Student: The target is a DUF3303 domain-containing protein. The site is a helix and the loop after it, together with nearby strands.

The target sequence is: MLFMIIERFRSGDAAPVYARFRSQGRLAPEGLKYISSWVSEDMSHCYQLMEADKTELLDEWMSNWKDLVDFEVVPVVTSAEASARAGKEEEKQCPQGSATE

The starting antibody Fv is: VH: EVQLVESGGGLVQPGGSLRLSCAASGFTINNFLMNWVRQAPGKGLEWVGEIGNFGIFNTTHYAESVKGRFTISRDDSKNSLYLQMNSLKTEDTAVYYCARSGEGNKKKEKKKKKKNPWGQGTTVTVSS VL: DIVMTQTPLSLSVTPGQPASISCKSSQSLVNIDGITLLNWVLQKPGQSPQRLIYEVSNRSSGVPDRFSGSGSGTDFTLKISRVEAEDVGVYYCMQFLTPWTFGQGTKLEIK

Modelled complex:
Amino acid sequence: MLFMIIERFRSGDAAPVYARFRSQGRLAPEGLKYISSWVSEDMSHCYQLMEADKTELLDEWMSNWKDLVDFEVVPVVTSAEASARAGKEEEKQCPQGSATE
Amino acid sequence: EVQLVESGGGLVQPGGSLRLSCAASGFTINNFLMNWVRQAPGKGLEWVGEIGNFGIFNTTHYAESVKGRFTISRDDSKNSLYLQMNSLKTEDTAVYYCARSGEGNKKKEKKKKKKNPWGQGTTVTVSS
Amino acid sequence: DIVMTQTPLSLSVTPGQPASISCKSSQSLVNIDGITLLNWVLQKPGQSPQRLIYEVSNRSSGVPDRFSGSGSGTDFTLKISRVEAEDVGVYYCMQFLTPWTFGQGTKLEIK
Repeated sequence: MLFMIIERFRSGDAAPVYARFRSQGRLAPEGLKYISSWVSEDMSHCYQLMEADKTELLDEWMSNWKDLVDFEVVPVVTSAEASARAGKEEEKQCPQGSATE
Repeated sequence: EVQLVESGGGLVQPGGSLRLSCAASGFTINNFLMNWVRQAPGKGLEWVGEIGNFGIFNTTHYAESVKGRFTISRDDSKNSLYLQMNSLKTEDTAVYYCARSGEGNKKKEKKKKKKNPWGQGTTVTVSS
Repeated sequence: DIVMTQTPLSLSVTPGQPASISCKSSQSLVNIDGITLLNWVLQKPGQSPQRLIYEVSNRSSGVPDRFSGSGSGTDFTLKISRVEAEDVGVYYCMQFLTPWTFGQGTKLEIK
């Protein structure tokens, strides 16, 4: 399962975050995978794509960072998966093969 | 368990380029700050740079002596770390090590199977 | 940068005798979690560096209990209760509160 994690740092000072990271790493439990992250242009938020089989893994990870980071969790799917769902709906109505690019 | 293996060292002329690799096993490199450290012949340990992504902060930093000439990168799919060295100087002659920052989560590493967060090193010689 | 200062820079020790190495940092190494980010690294002759002590006083796996670390804030000490021949090498203190910095190293030799 894929999750977009929206993160906001509670202070403007990154030093405590990096000091914890240098000491203990990401503190991600086994089975929680970091895929990629993006930062808003105004530097106010981070959008981090994570993969996990259970939401409890996300809760465990976020508990290690709640003093420094505010979190919002949004379940997501890939664009390819969304397209495949749309293609299956078309296939039910019309069993013709669809053009691919 | 935790293992780091450097490669890609060799003999190169001043002004040349060389790319070092560090293959990691027993841990996921993306979950840690990773470092390059070097040791010139008969000298102490010198930090070269670090890489790690955490939220809005890019942690790719370099020692002043290599800034603008060296680039650290990683390939998470290969669990590997790289050091691209350009415009090499004779003072860059050293054994280069990759090293993991920190212990990780001590509560989660029950057996403490990791032995040493340092690689074995790869030798770079910059000489005419 | 945080400056790490080791004393002495060289030790010559009779086997079975104790050894002590001092390390001082230019500022506190305590992070927001109260963890002191100071390690000791040993480089034996012809070998790569190996972590000996992490976070002031914790021995790495396989390190004999004759090695002990202590200290707080800016003042740290590595002690070897009984030096053995296999302990020869260069000992570095290092900090990782910020980008890494190392002490100058202390060369331990058997006399």

Numbering runs sequentially along each chain. How should I read the results?

Tutor: Nothing here is measured, as both the structures and the effects on binding come from a model. Each candidate is compared with the working design, the best so far.

Student: What does heavy-chain G104Q do?

Tutor: Predicted binding is about the same, so the start remains the working design. Glycine only grazes target S23 and Q24, and glutamine merely brushes Q24 and the following loop.

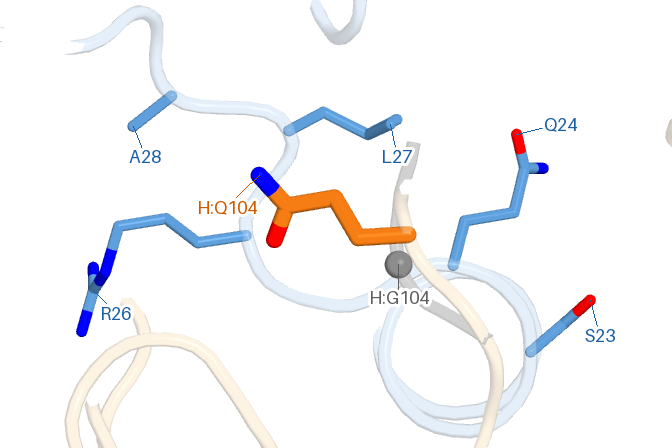
Heavy-chain G104Q is shown near target S23, Q24 and R26, with the old side chain gray, the new orange and the target blue. Dashes in these pictures mark polar contacts in a single prediction; the discussion ignores those that don't recur across predictions.

Student: And light-chain D33A/T98G?

Tutor: It is level by the score and is not kept. A33 loses the salt bridge to target R20, while G98 gains a backbone hydrogen bond to target R22. Gains and losses may offset each other.

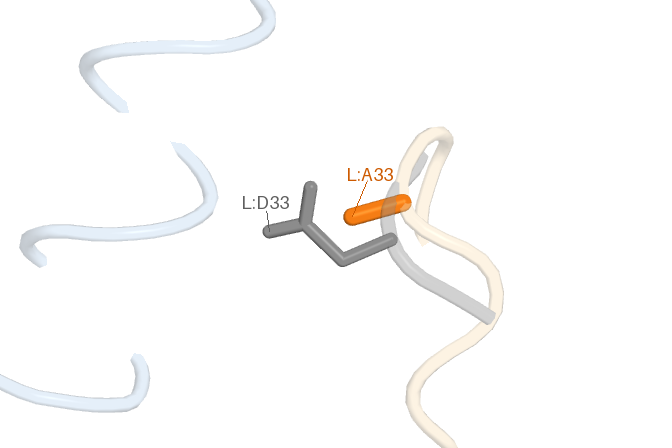
Light-chain D33A is shown with the old binder overlaid on the new pose and no target residue close enough to draw.

Student: What about light-chain I32V/I35V?

Tutor: Expected affinity hardly moves, and both isoleucines stay. The smaller V32 still rests against target P16 and adds L68, while position 35 remains marginal.

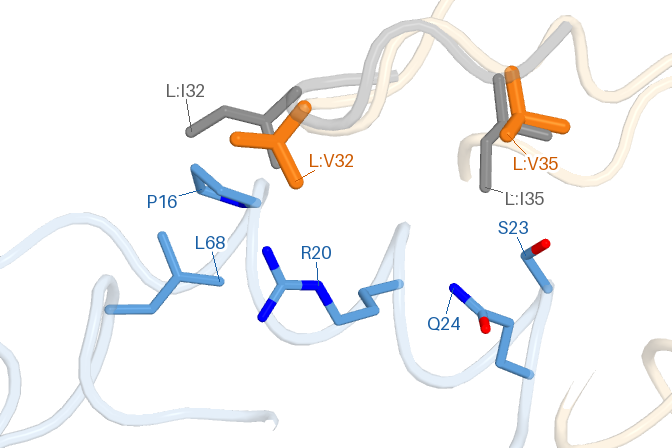
Light-chain I32V/I35V appears with target P16, S23 and L68.

Student: How does heavy-chain N53I fare?

Tutor: It is predicted to bind about equally and is set aside. The hydrogen bond to target R26 uses the binder's backbone, which isoleucine also supplies.

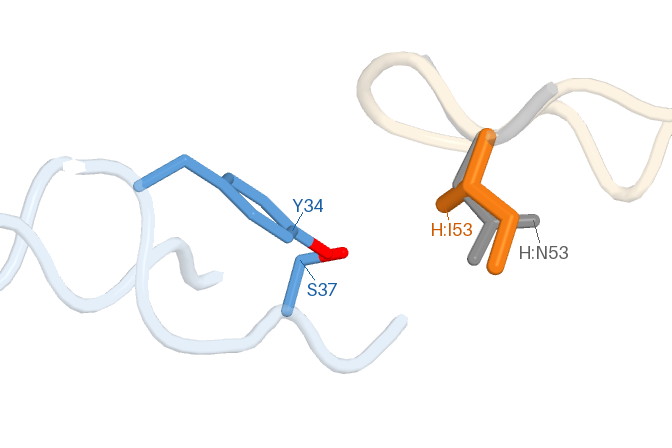
Heavy-chain N53I is drawn beside target Y34 and S37.

Student: What happens with heavy-chain F32W?

Tutor: The modelled interaction holds steady, so F32 stays. The larger ring keeps target G25 and reaches Q24 without evident benefit.

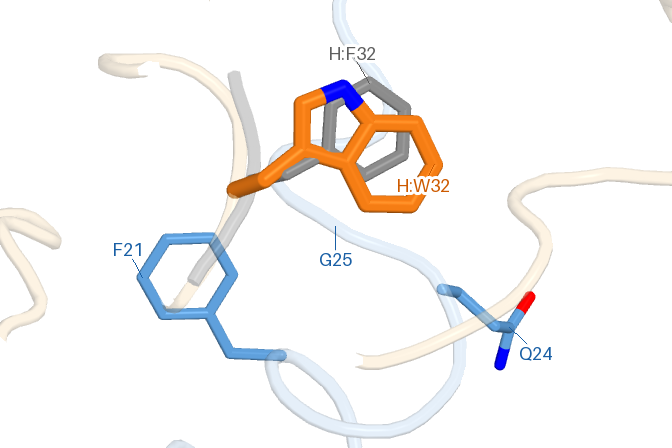
Heavy-chain F32W is shown with target F21, Q24 and G25.

Student: And heavy-chain L33I/I56P?

Tutor: Predicted binding is stronger, and this becomes the working design. I33 keeps target F21 and R22 and adds Y18, while P56 keeps target F9 and V39 and adds A14. Fuller nonpolar packing is a plausible reason, though this candidate cannot separate the replacements.

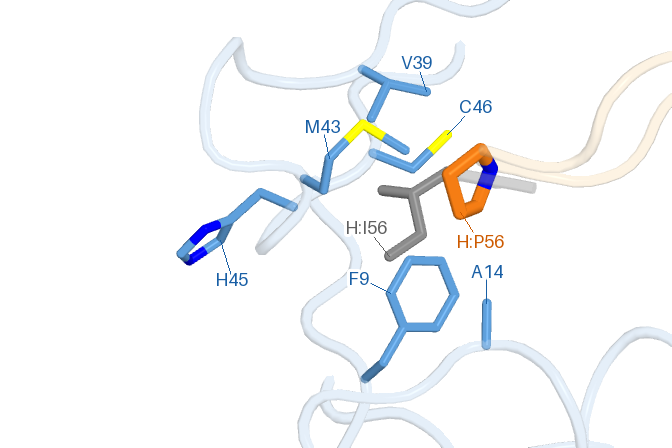
Heavy-chain I56P appears among target F9, A14 and V39.

Student: What about heavy-chain F57I with light-chain L37I?

Tutor: The pair ties by the score and is dropped. Heavy-chain I57 retains target Y18 but loses A14, and light-chain I37 meets target S23 as leucine does.

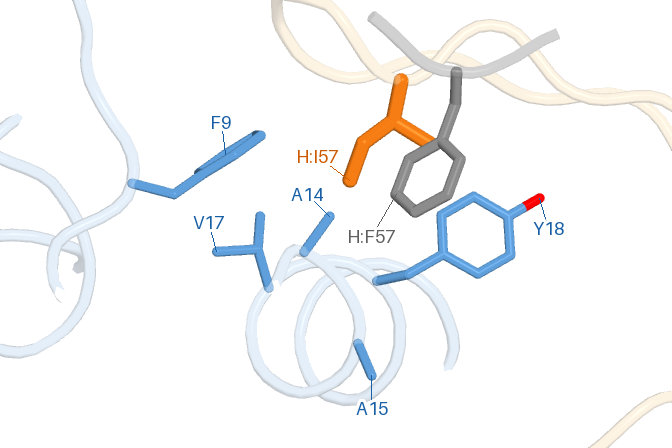
Heavy-chain F57I is drawn near target A14 and Y18.

Student: What does light-chain P99Q do?

Tutor: Predicted binding is essentially unchanged, so proline remains. Either residue only skims target R22, although neighboring light-chain T98 gains a backbone hydrogen bond to it.

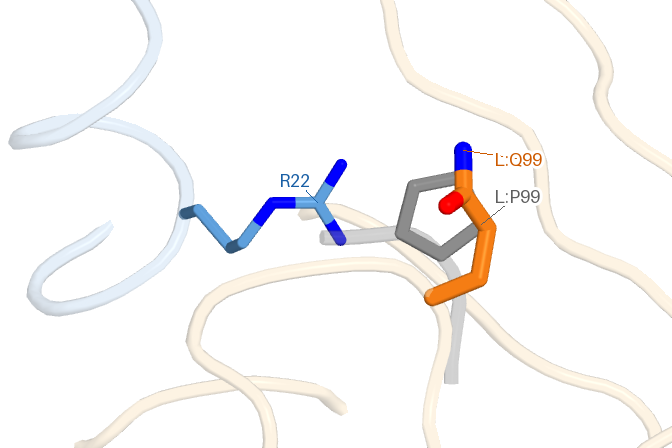
Light-chain P99Q is shown beside target R22.

Student: And heavy-chain G104L?

Tutor: Expected affinity is similar, and glycine stays. Leucine loses the backbone hydrogen bond to target Q24, and heavy-chain E103 loses its own to target S23, suggesting these bonds are dispensable here.

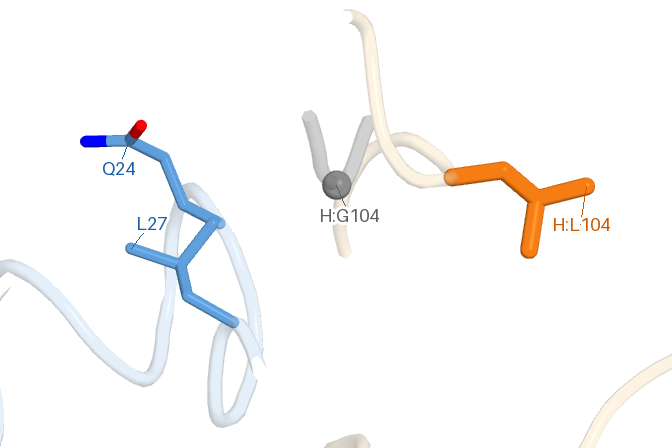
Heavy-chain G104L appears with target Q24 and L27.

Student: How does heavy-chain G52F compare?

Tutor: It is on a par by the score and is not adopted. The ring lies against target Y18 and F21, which glycine scarcely reaches, but heavy-chain I33 loses Y18. One contact may simply replace another.

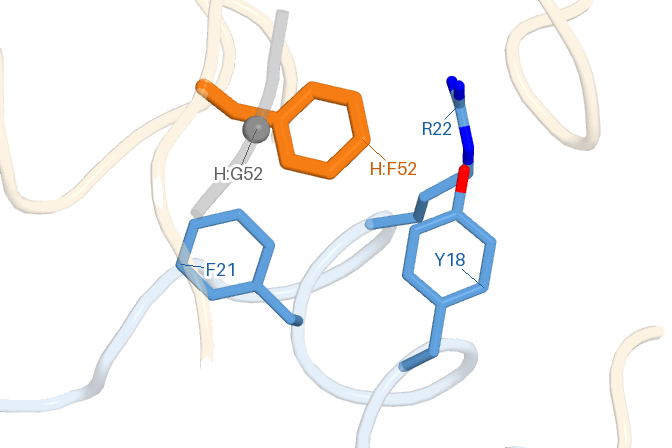
Heavy-chain G52F is drawn with target Y18, F21 and R22.

Student: What about heavy-chain N53F with light-chain N31H?

Tutor: The modelled interaction is about as strong, so neither is kept. Both trade hydrogen bonding for packing. Heavy-chain F53 does so at target Y34, while light-chain H31 leaves target S23 for A19.

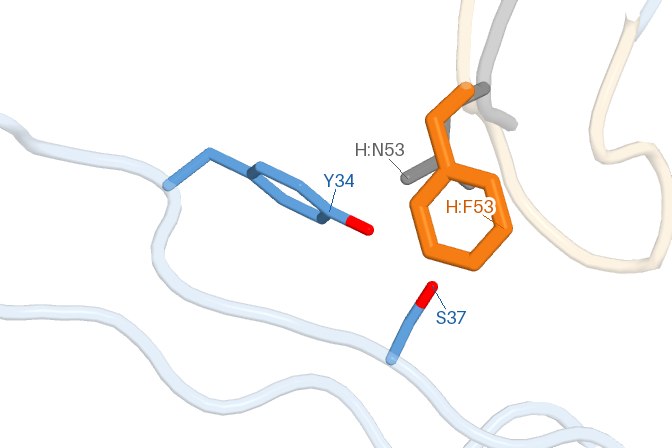
Heavy-chain N53F is shown near target Y34 and S37.

Student: And heavy-chain F32L with light-chain T98E?

Tutor: This candidate is predicted to bind worse and is discarded. Leucine largely loses the ring's contact with target G25, and light-chain position 98 stays at the fringe of target R22. A flat ring may cover glycine better, but either replacement could be responsible.

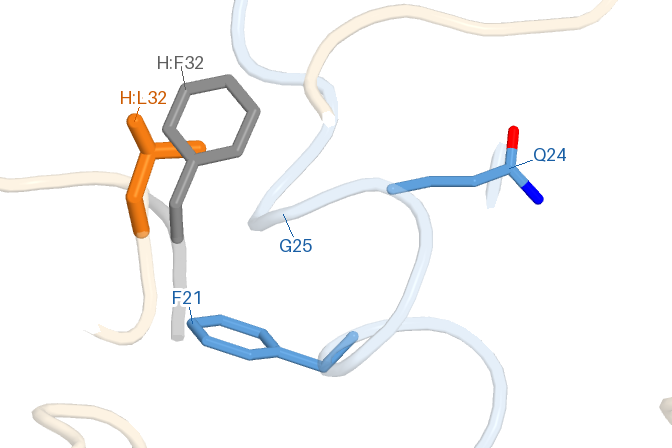
Heavy-chain F32L appears beside target F21, Q24 and G25.

Student: What comes of heavy-chain F32M/I33V?

Tutor: Predicted binding is weaker, so the working design stands. Both positions keep their partners, which leaves the result unexplained locally. Elsewhere, hydrogen bonds to target S23 and Q24 disappear, perhaps reflecting a shifted fit.

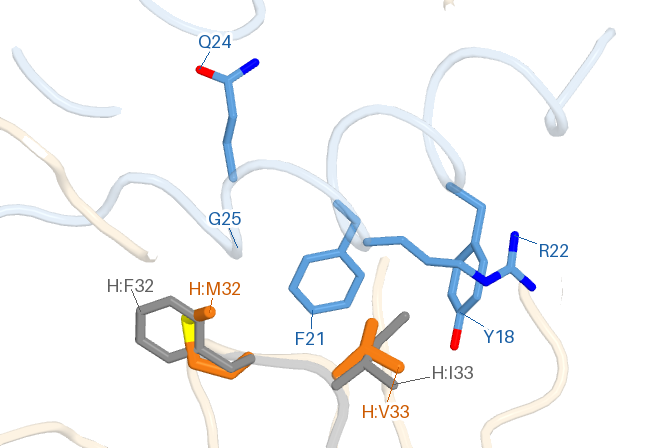
Heavy-chain F32M/I33V is drawn with target Y18, F21, R22 and G25.

Student: And heavy-chain N31Q/E50R?

Tutor: It is expected to reduce affinity greatly and is rejected. In the working design, N31 hydrogen-bonds to and lies against target R26, and E50 forms a salt bridge with target R22. The candidate cannot be placed reliably, so its contacts are unknown. Arginine facing arginine would plausibly repel, but N31Q may also contribute.

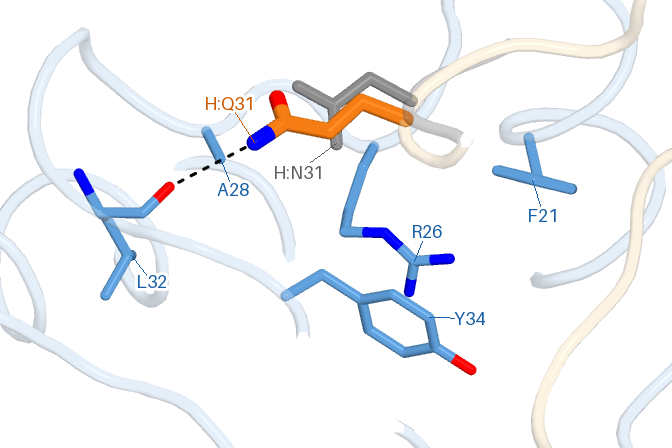
Heavy-chain N31Q is shown with target F21, R26 and Y34.

Student: What does heavy-chain S101G do?

Tutor: The modelled interaction gets stronger, and G101 joins the working design. Serine hydrogen-bonds to the backbone of target R22, whereas glycine hardly meets it. The contacts do not explain the gain, though glycine might let the loop settle more comfortably.

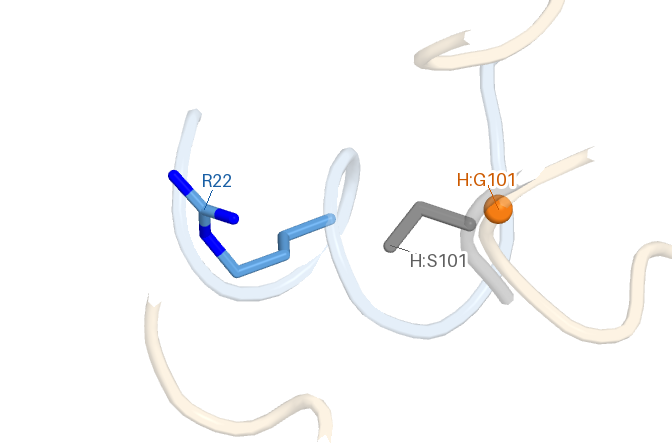
Heavy-chain S101G appears next to target R22.

Student: How about heavy-chain G104A?

Tutor: Predicted binding stays much the same, so glycine is retained. Alanine moves the backbone hydrogen bond from target Q24 to S23 and nestles against that serine, apparently an even exchange.

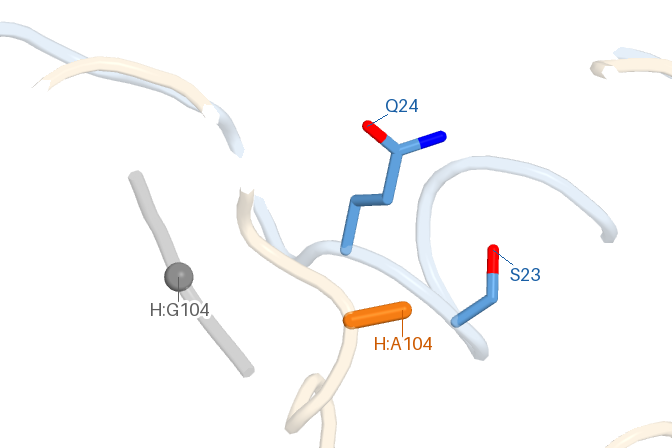
Heavy-chain G104A is shown near target S23 and Q24, with the old binder overlaid on the new pose.

Student: And heavy-chain F54A?

Tutor: It is expected to enhance affinity and is carried forward. Phenylalanine contacts target V17, F21, R26 and W65, while alanine sits against Y18 and F21. Heavy-chain G55 gains a backbone hydrogen bond to target S37, and heavy-chain P56 exchanges target V39 for V17. Removing bulk may let this loop seat more closely.

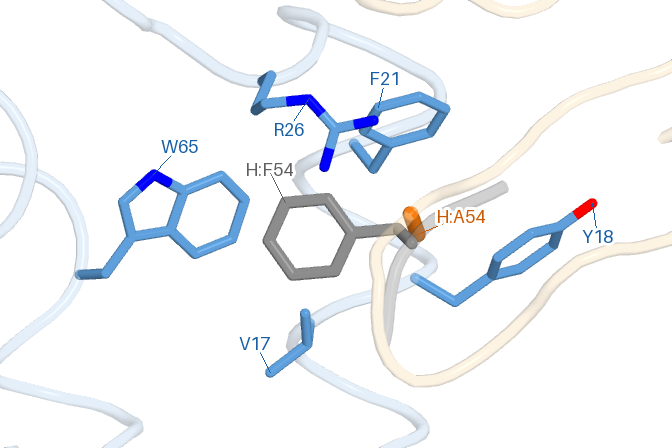
Heavy-chain F54A is drawn among target V17, Y18, F21, R26 and W65.

Student: What about heavy-chain I33L?

Tutor: It is inferior by the score, so isoleucine stays. Both residues contact target F21 and R22, so the difference may lie in shape, with isoleucine branching nearer the backbone. This reversal supports I33 in its own right, at least in this background.

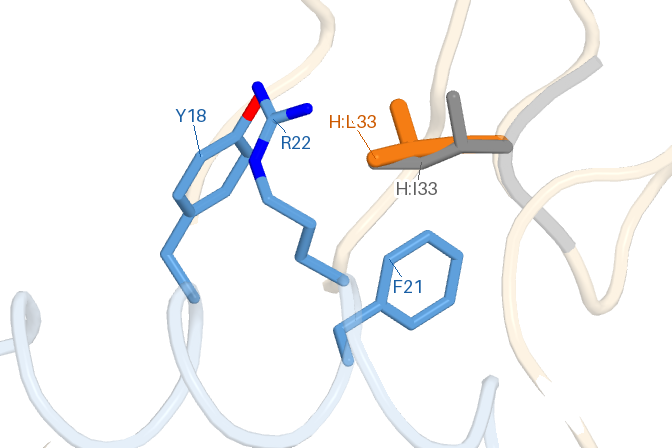
Heavy-chain I33L appears with target Y18, F21 and R22.

Student: Which design comes out best overall?

Tutor: The one carrying heavy-chain L33I/F54A/I56P/S101G. It is predicted to bind far better than the start, and its interface is modelled with confidence.

Its sequence is: VH: EVQLVESGGGLVQPGGSLRLSCAASGFTINNFIMNWVRQAPGKGLEWVGEIGNAGPFNTTHYAESVKGRFTISRDDSKNSLYLQMNSLKTEDTAVYYCARGGEGNKKKEKKKKKKNPWGQGTTVTVSS VL: DIVMTQTPLSLSVTPGQPASISCKSSQSLVNIDGITLLNWVLQKPGQSPQRLIYEVSNRSSGVPDRFSGSGSGTDFTLKISRVEAEDVGVYYCMQFLTPWTFGQGTKLEIK

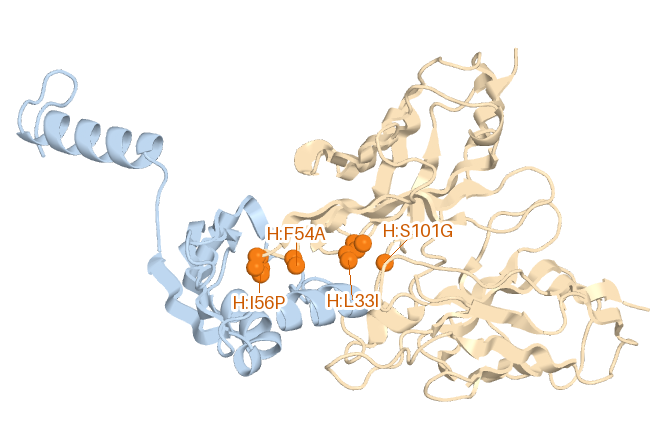
The whole final complex is shown with the target pale blue, the binder pale orange and side chains that differ from the start as orange spheres.

Student: What does this target want from a binder?

Tutor: The predictions favor compact nonpolar side chains against the helix and adjoining strands. That means heavy-chain I33 on target F21 and R22, heavy-chain A54 on target Y18 and F21, and heavy-chain P56 near target F9 and A14, although the proline is never assessed alone. They also favor glycine at heavy-chain 101, and probably an aromatic ring at heavy-chain 32 over target G25.

The likely polar anchors are heavy-chain N31 at target R26 and the acidic heavy-chain E50 at target R22. Replacing them together, with a positive charge at 50, brings the largest predicted loss. The predictions also argue against leucine at heavy-chain 33 and a bulky phenylalanine at heavy-chain 54. Heavy-chain 53 and 104 and most of the light-chain positions varied appear tolerant, and added contacts alone do not reliably strengthen predicted binding.